# Reading the interface between an antibody and a plasmid stabilization protein

The target was a plasmid stabilization protein from the Microgenomates group.

Target sequence: MAYKIAYHRRVDKFFAHATQKERERIIKHIETIAQNPFTSYTNLSVLTGTLNGFRLRVGNIRVVYELDTKNQIIYVAKINHRGSIYTR

Starting antibody Fv, with heavy (HC) and light (LC) chains each numbered sequentially: VH: QVQLVQSGGGVVQPRRSLRLSCAASGFTFSNYDMHWVRQAPGKGLEWVAVIRTSESNKYYADSVKGRFTVSRDNSKNTLYLQMNSLRAEDTSVYYCARDANDSDWVIIGEIELDTWGQGTLVTVSS VL: QPVLTQPPSASGSPGQRVTISCSGSSSNLYFNAVNWYQQLPGTAPKLLIYSNNKRPSGVPDRFSGSKSGTSASLAISGLQSEDEAVYYCAAVKSSSTAELVFGGGTKLTVL

Structure prediction before any mutation:
């Protein structure tokens, strides 16, 4: 079952400043995960200390998301560049 | 009560410009994404544009890209549509509308326009 | 061709049930919610159904919606003369964009 995708407003702000090519690349990876959220992906790791938190790598970009298995939603919480510790 | 009151329409010549305004009241304007939808005389609804709560995040229909600019002034609770290079096919009643979602999350694939302005007619006539 | 296809007209007699179809594709109706809007003559559209089958406050329960695959349907039971309007289905064009598309509209006549 395909999960719905929700972006936190801070992620939406990131997309506003990203290039179209960069945004499309990130979204395509998230859509792939949404269609098969429990499949193992090489660019995906589990966030230690969380129940359903994940970190996705897309080139220089890090995407943090959580799965809501009850409501079948992927909550994309933040996106930042490699090595960044902080997001808004 | 949630209300959207529109102004700024009229008759203009082709290739001229016009700015539409949509004044919001009864809700926290800055928490809501806002849309423009138009309807040519005797025709159906056509989505035109959205502006997110982040003022720089905007999306447009292909028919208006490069010619129309949506903007908002959260301090004045007002949504705008700047229409440049107007064409006869832009003749429509223009509606502003509020997206119902007031949360910190934008769920993709779920757009519900729960409040609409009264509409303003723009006629592009030579 | 419209991305969402509706019949141009529908009709029914008072008290009867009428359905209005909306056909789409995998890029819109299969993955995304469908909404329905009612436009009474000379007025702005009004949200009638959201999230495929949910009614906003103030919309009578004789209006119902459903979605299966790439098709959606609006049903109106107990038809009344004030239901005479144009009905539009709407959905996002793609899950990766904020672009909303409307069907062509169905003009409902109450006989």
């Amino acid at each position: 079952m395909a999960y719905k995708i929700a972006y936190h407003r801070r992620v939406d702000k990131f997309f506003a400043h990203a290039t179209q090519k960069e945004r499309e690349r990130i979204i395509k990876h998230i859509e792939t995960i949404a269609q098969n959220p429990f499949t193992s992906y090489t660019n995906l790791s589990v966030l230690t200390g969380t129940l359903n938190g994940f970190r996705l790598r897309v080139g220089n970009i890090r995407v943090v998301y959580e799965l809501d298995t009850k409501n079948q939603i992927i909550y994309v919480a933040k996106i930042n560049h490699r090595g960044s510790i902080y997001t808004r | 009560q949630v209300q959207l009151v529109q102004s700024g329409g009229g008759v203009v010549q082709p290739r001229r410009s016009l700015r539409l305004s949509c004044a919001a009241s009864g809700f926290t304007f800055s928490n809501y994404d806002m849309h423009w939808v138009r309807q040519a005389p005797g025709k159906g609804l056509e989505w035109v544009a959205v502006i997110r709560t982040s003022e720089s995040n905007k999306y447009y229909a292909d028919s208006v890209k490069g010619r129309f600019t949506v903007s908002r002034d959260n301090s004045k609770n007002t949504l705008y549509l700047q229409m440049n290079s107007l064409r006869a096919e832009d003749t429509s009643v223009y509606y502003c509308a509020r997206d119902a979602n007031d949360s910190d999350w934008v769920i993709i694939g779920e757009i519900e326009l729960d409040t609409w302005g009264q509409g303003t007619l723009v006629t592009v006539s030579s | 061709q419209p991305v969402l296809t509706q019949p141009p007209s529908a009709s029914g007699s008072p008290g009867q049930r009428v359905t209005i179809s909306c056909s789409g594709s995998s890029s819109n109706l299969y993955f995304n919610a469908v909404n329905w809007y009612q436009q009474l003559p000379g007025t702005a559209p009004k949200l009638l159904i959201y999230s495929n089958n949910k009614r906003p406050s103030g919309v009578p329960d004789r209006f119902s919606g459903s979605k299966s695959g790439t098709s959606a349907s609006l049903a109106i039971s107990g038809l009344q003369s004030e239901d005479e309007a144009v009905y539009y289905c709407a959905a996002v064009k793609s899950s990766s964009t904020a672009e909303l598309v409307f069907g062509g509209g169905t003009k409902l006549t109450v006989l």

All complexes were modeled, so every structure and binding outcome is a prediction rather than a measurement.

## 1. HC Ser103Arg

Swapping HC Ser103 in CDR-H3 for arginine gave a predicted loss of binding against the starting design. The backbone hydrogen bond to target Arg9 survived, and HC Asp102 added another. However, HC Asp104 stopped packing on target His8, and HC Glu110 lost its salt bridge to target Lys4. The long, positive side chain may have unsettled the loop.

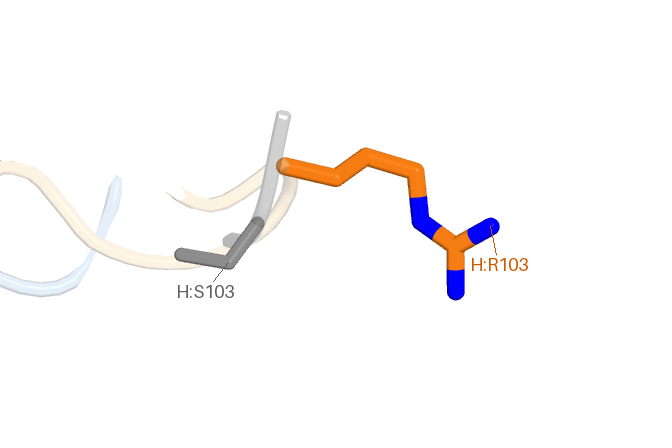
HC Ser103Arg, with no target residue near enough to draw; close-ups show old side chains in gray, new ones in orange and target residues in blue. These views use one predicted model apiece and draw its polar contacts as dashes; the discussion ignores those that don't recur across predictions.

## 2. HC Ser54Gly + HC Asn101His

With HC Ser54Gly in CDR-H2 and HC Asn101His in CDR-H3, predicted binding was much weaker. The original residues had only grazed target Lys13 and Arg9, respectively. The candidate could not be docked reliably, and such light contacts did not explain the loss or show which swap caused it.

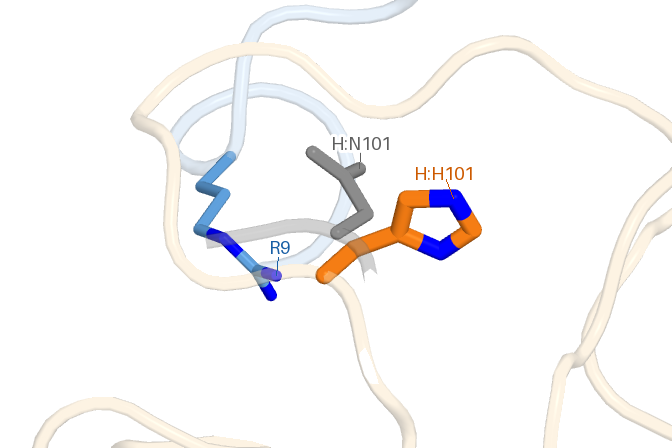
HC Asn101His beside target Arg9.

## 3. HC Trp105Gln

HC Trp105Gln, in CDR-H3, was predicted to diminish binding sharply. Tryptophan had lain across target Ala6, Tyr7, His8, Tyr75, Val76 and Ala77, a patch of strand residues well suited to a broad aromatic ring. Smaller, polar glutamine probably could not cover that surface, and no dependable pose emerged.

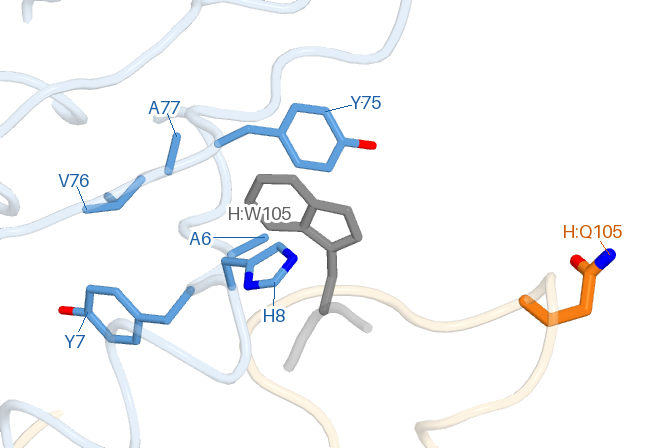
HC Trp105Gln laid onto the earlier design's pose, with target Ala6, Tyr7, His8, Tyr75, Val76 and Ala77.

## 4. HC Asp104Ser

Predicted binding was weaker with HC Asp104Ser, also in CDR-H3. Aspartate had packed on target His8 while its backbone hydrogen-bonded to the backbone of target Arg9. Serine kept the bond but seemed too small to maintain the packing. The salt bridge from HC Glu110 to target Lys4 also disappeared.

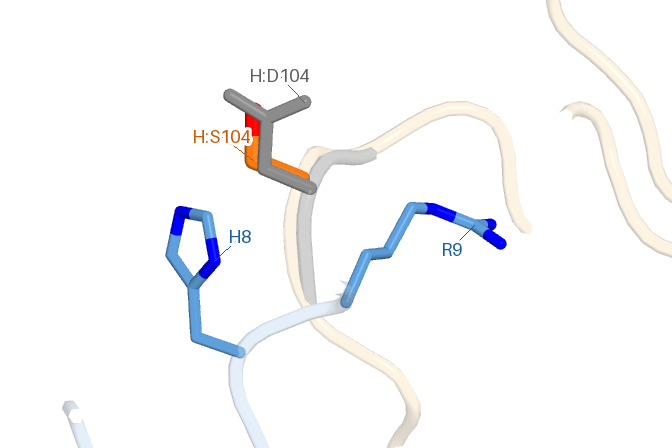
HC Asp104Ser with target His8 and Arg9.

## 5. HC Thr53Lys + HC Asn101Glu

Combining HC Thr53Lys in CDR-H2 with HC Asn101Glu in CDR-H3 produced a predicted loss. Both original residues had brushed target Arg9. Lysine now packed against it, bringing positive charges together, while glutamate found no stable partner on the target. Repulsion may have contributed, but the effects of the swaps could not be separated.

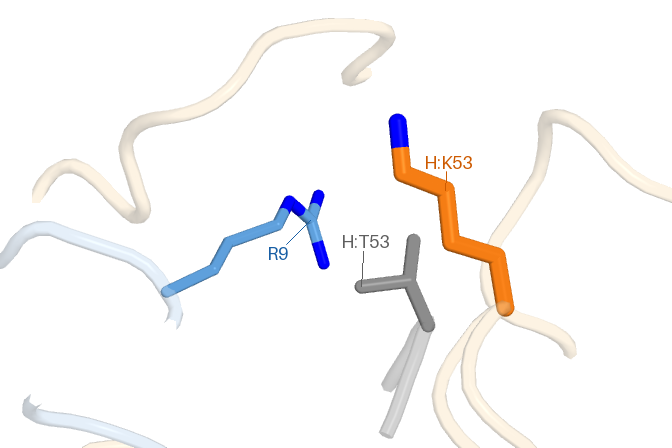
HC Thr53Lys next to target Arg9.

## 6. HC Thr53Ile

On its own, HC Thr53Ile brought a large predicted loss. Threonine's slight contact with target Arg9 gave way to a complex that could not be modeled with confidence. Isoleucine is uncharged, so repulsion could not be the general explanation at this position. Perhaps CDR-H2 needed a small polar residue here.

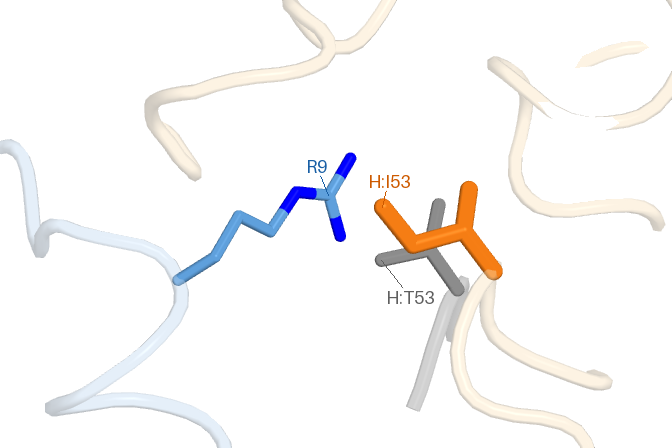
HC Thr53Ile near target Arg9.

## 7. HC Ser103Gly + LC Phe31Tyr

HC Ser103Gly in CDR-H3, joined by LC Phe31Tyr in CDR-L1, left predicted binding far weaker. Serine had hydrogen-bonded through its backbone to target Arg9, and phenylalanine had skimmed target Gln35. One swap removed a side chain and the other added a hydroxyl, but without a trustworthy pose the cause remained unclear.

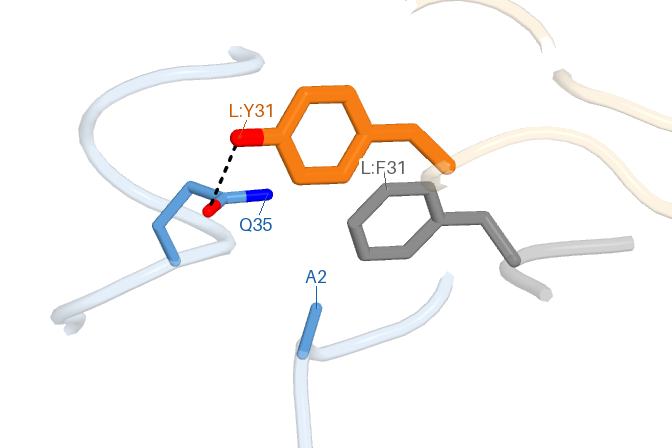
LC Phe31Tyr with target Ala2 and Gln35.

## 8. HC Asp104Gly

HC Asp104Gly was predicted to diminish binding. Like serine, glycine preserved the backbone bond with target Arg9 and gave up the packing on target His8. This time no other contact was lost, which strengthened the inference that the packing mattered.

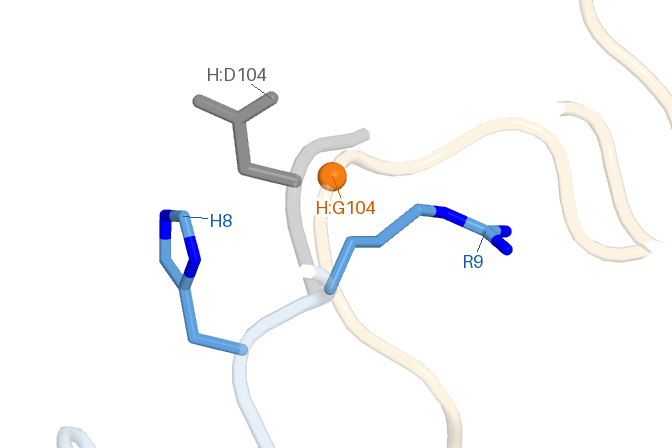
HC Asp104Gly alongside target His8 and Arg9.

## 9. HC Asp104Pro

Predicted binding was essentially unchanged by HC Asp104Pro. Proline retained both the packing on target His8 and the backbone bond with target Arg9. The position therefore appeared to need contact with the histidine more than a negative charge. With no clear advantage, the swap was not kept.

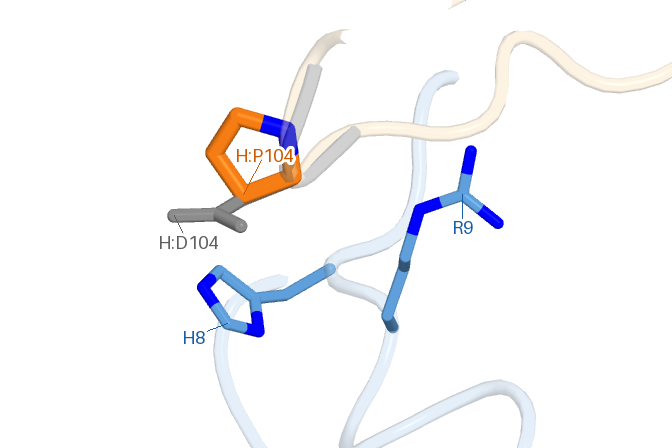
HC Asp104Pro against target His8 and Arg9.

## 10. HC Arg52Gln + HC Thr53Asp

The adjacent CDR-H2 swaps HC Arg52Gln + HC Thr53Asp caused a steep predicted loss. Arginine had packed on target Asp12 and formed a salt bridge with it, which neutral glutamine could not do. Aspartate replaced the threonine near target Arg9, making the loop more negative still. No reliable pose was found, and either swap could have been responsible.

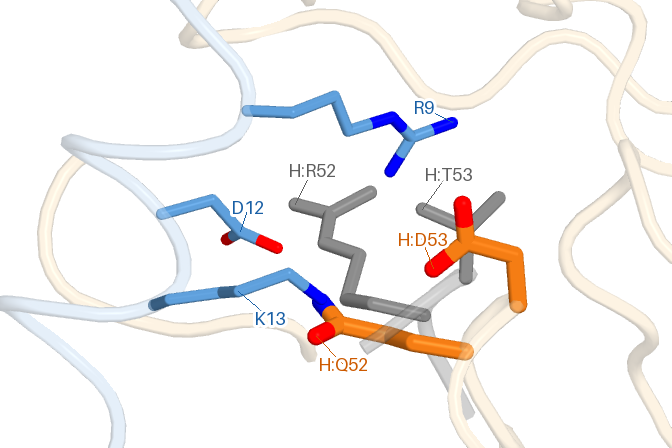
HC Arg52Gln + HC Thr53Asp with target Arg9, Asp12 and Lys13.

## 11. HC Ser54Asn

HC Ser54Asn, in CDR-H2, made predicted binding weaker. Asparagine touched target Lys13 as lightly as serine had, so the local contacts offered no explanation. Elsewhere, HC Glu110 lost its salt bridge to target Lys4.

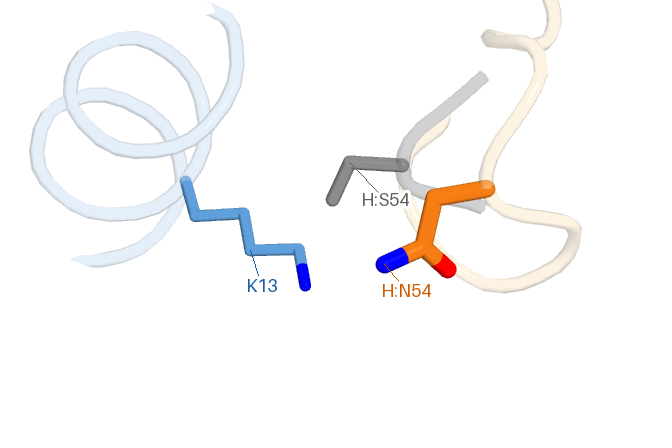
HC Ser54Asn near target Lys13.

## 12. HC Ser56Asp + HC Glu110Ile

Together, HC Ser56Asp in CDR-H2 and HC Glu110Ile in CDR-H3 left predicted binding about level. Serine had grazed target His17, and aspartate grazed both His17 and Lys13. Isoleucine reduced the salt bridge with target Lys4 to a faint touch. Either that bridge contributed little or the aspartate compensated for it. The starting design remained the best design so far.

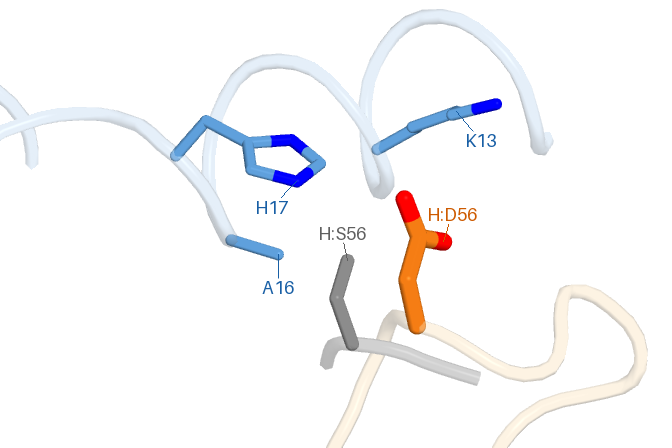
HC Ser56Asp with target Lys13, Ala16 and His17.

## 13. HC Tyr59Lys

A large predicted loss followed HC Tyr59Lys in CDR-H2. Tyrosine had made only marginal contact with target Asp12. Although lysine could in principle pair with that acid, the candidate had no convincing pose. The ring may have had a supporting role that its contacts did not reveal.

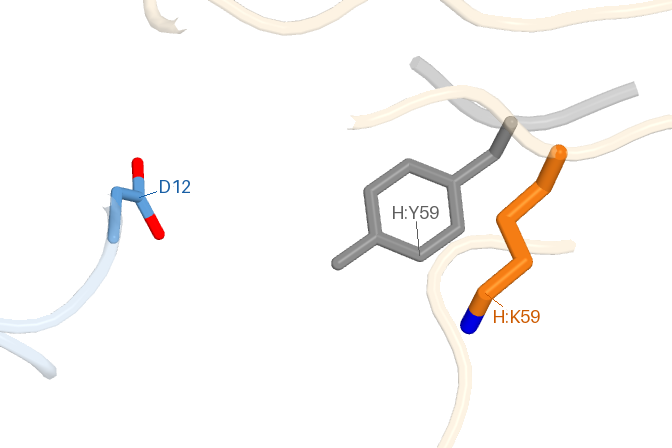
HC Tyr59Lys near target Asp12.

## 14. HC Arg52Lys + HC Ser103Gly

HC Arg52Lys in CDR-H2 with HC Ser103Gly in CDR-H3 delivered a predicted gain. Lysine exchanged arginine's packing and salt bridge with target Asp12 for a hydrogen bond to target Tyr7, despite lying near the positive target Arg9. Glycine kept the backbone bond to Arg9. HC Asn101 gained its own backbone bond to that residue, and HC Tyr59 packed on target Arg23, while the bridge from HC Glu110 to target Lys4 was lost.

The smaller residues may have let the loops settle differently. Neither could be credited alone, and the same glycine had been part of a large predicted loss in candidate 7. Both swaps were carried forward in the new best design so far.

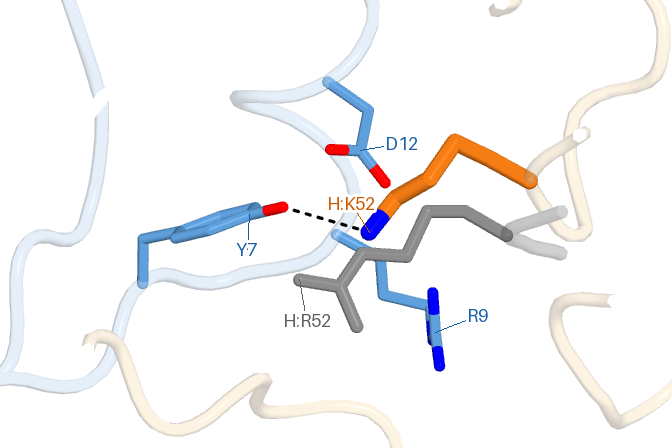
HC Arg52Lys with target Tyr7, Arg9 and Asp12.

## 15. HC Trp105Ile

Relative to candidate 14, predicted binding was weaker with HC Trp105Ile. Of the broad patch under tryptophan, isoleucine reached only target His8 and Tyr75. New packing of LC Ser95 on target Glu24 and LC Thr97 on target Phe15 did not make up the difference. Taken with the glutamine result, this suggested that the site needed a large, flat ring and that hydrophobicity alone was insufficient.

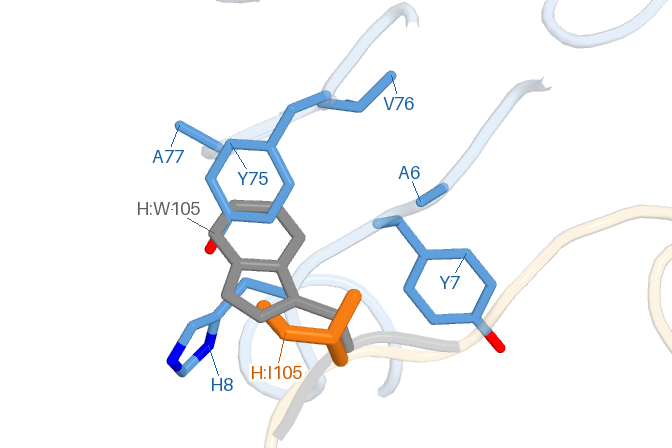
HC Trp105Ile with target Ala6, Tyr7, His8, Tyr75, Val76 and Ala77.

## 16. LC Ser96Tyr

Adding LC Ser96Tyr, in CDR-L3, to candidate 14 was predicted to boost binding. Serine had packed only on target Glu24. Tyrosine spread across target Gln20, Arg23 and Glu24 and made a backbone hydrogen bond to Arg23. Its ring probably suited the long side chains of this helix, whose carbon segments offer a packing surface beneath their polar tips. HC Glu110 also regained its bridge to target Lys4. This candidate became the best design so far.

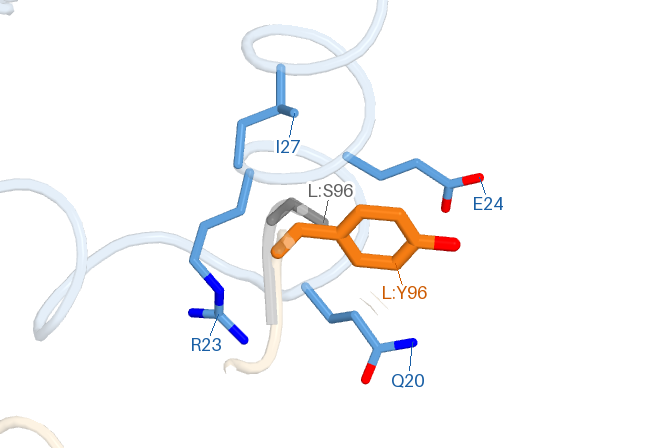
LC Ser96Tyr with target Gln20, Arg23, Glu24 and Ile27.

## 17. LC Asn32Arg

LC Asn32Arg, in CDR-L1, made predicted binding much weaker than in candidate 16. Asparagine had no steady target contact, whereas arginine formed a salt bridge with target Glu31. LC Ser95 gained hydrogen bonds to target Tyr7 and Glu31, and HC Glu110 packed on target Lys4.

Meanwhile, HC Lys52 moved away from target Arg9 and lost its hydrogen bond to target Tyr7, and HC Asn57 lost its bond to target Asp12. The new salt bridge may have come at the cost of pulling CDR-H2 out of position. The swap was not kept.

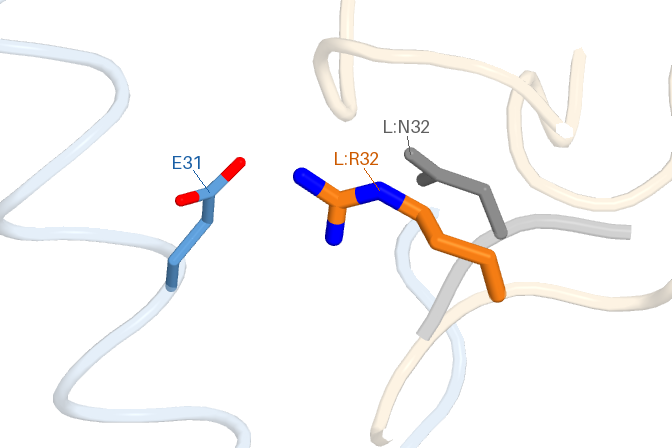
LC Asn32Arg with target Glu31.

## What the predictions favored

The best design overall was candidate 16, carrying HC Arg52Lys + HC Ser103Gly + LC Ser96Tyr. Its interface was modeled with confidence, and its predicted binding was far stronger than that of the starting design.

Final sequence: VH: QVQLVQSGGGVVQPRRSLRLSCAASGFTFSNYDMHWVRQAPGKGLEWVAVIKTSESNKYYADSVKGRFTVSRDNSKNTLYLQMNSLRAEDTSVYYCARDANDGDWVIIGEIELDTWGQGTLVTVSS VL: QPVLTQPPSASGSPGQRVTISCSGSSSNLYFNAVNWYQQLPGTAPKLLIYSNNKRPSGVPDRFSGSKSGTSASLAISGLQSEDEAVYYCAAVKSSYTAELVFGGGTKLTVL

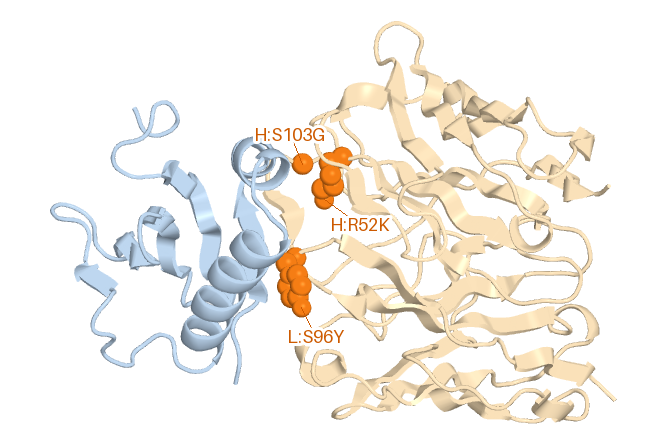
The whole final complex, with the target in pale blue, the binder in pale orange and side chains that differ from the start as orange spheres.

The predictions favored a CDR-H3 running along the target strand, with backbone bonds from HC Ile108, Val106 and Asp104 to target Ile5, Tyr7 and Arg9. They called for a broad aromatic at HC 105 and a residue at HC 104 that could pack on target His8, such as aspartate or proline. The salt bridge from HC Glu110 to target Lys4 appeared less important.

Target Arg9 was a hub, held also by a salt bridge from HC Asp33 and backbone bonds from HC Asn101 and Gly103. Nearby, the models favored lysine at HC 52 together with glycine at HC 103, and retained the polar HC Asn57 against target Asp12. On the helical face, they favored tyrosine at LC 96, with HC Tyr59 also packing on target Arg23.

The predictions argued against shrinking HC Trp105, placing serine or glycine at HC 104, and putting arginine at HC 103 or LC 32. They also discouraged treating lightly contacting residues, such as HC Thr53, Ser54 and Tyr59 in the starting design, as free to change.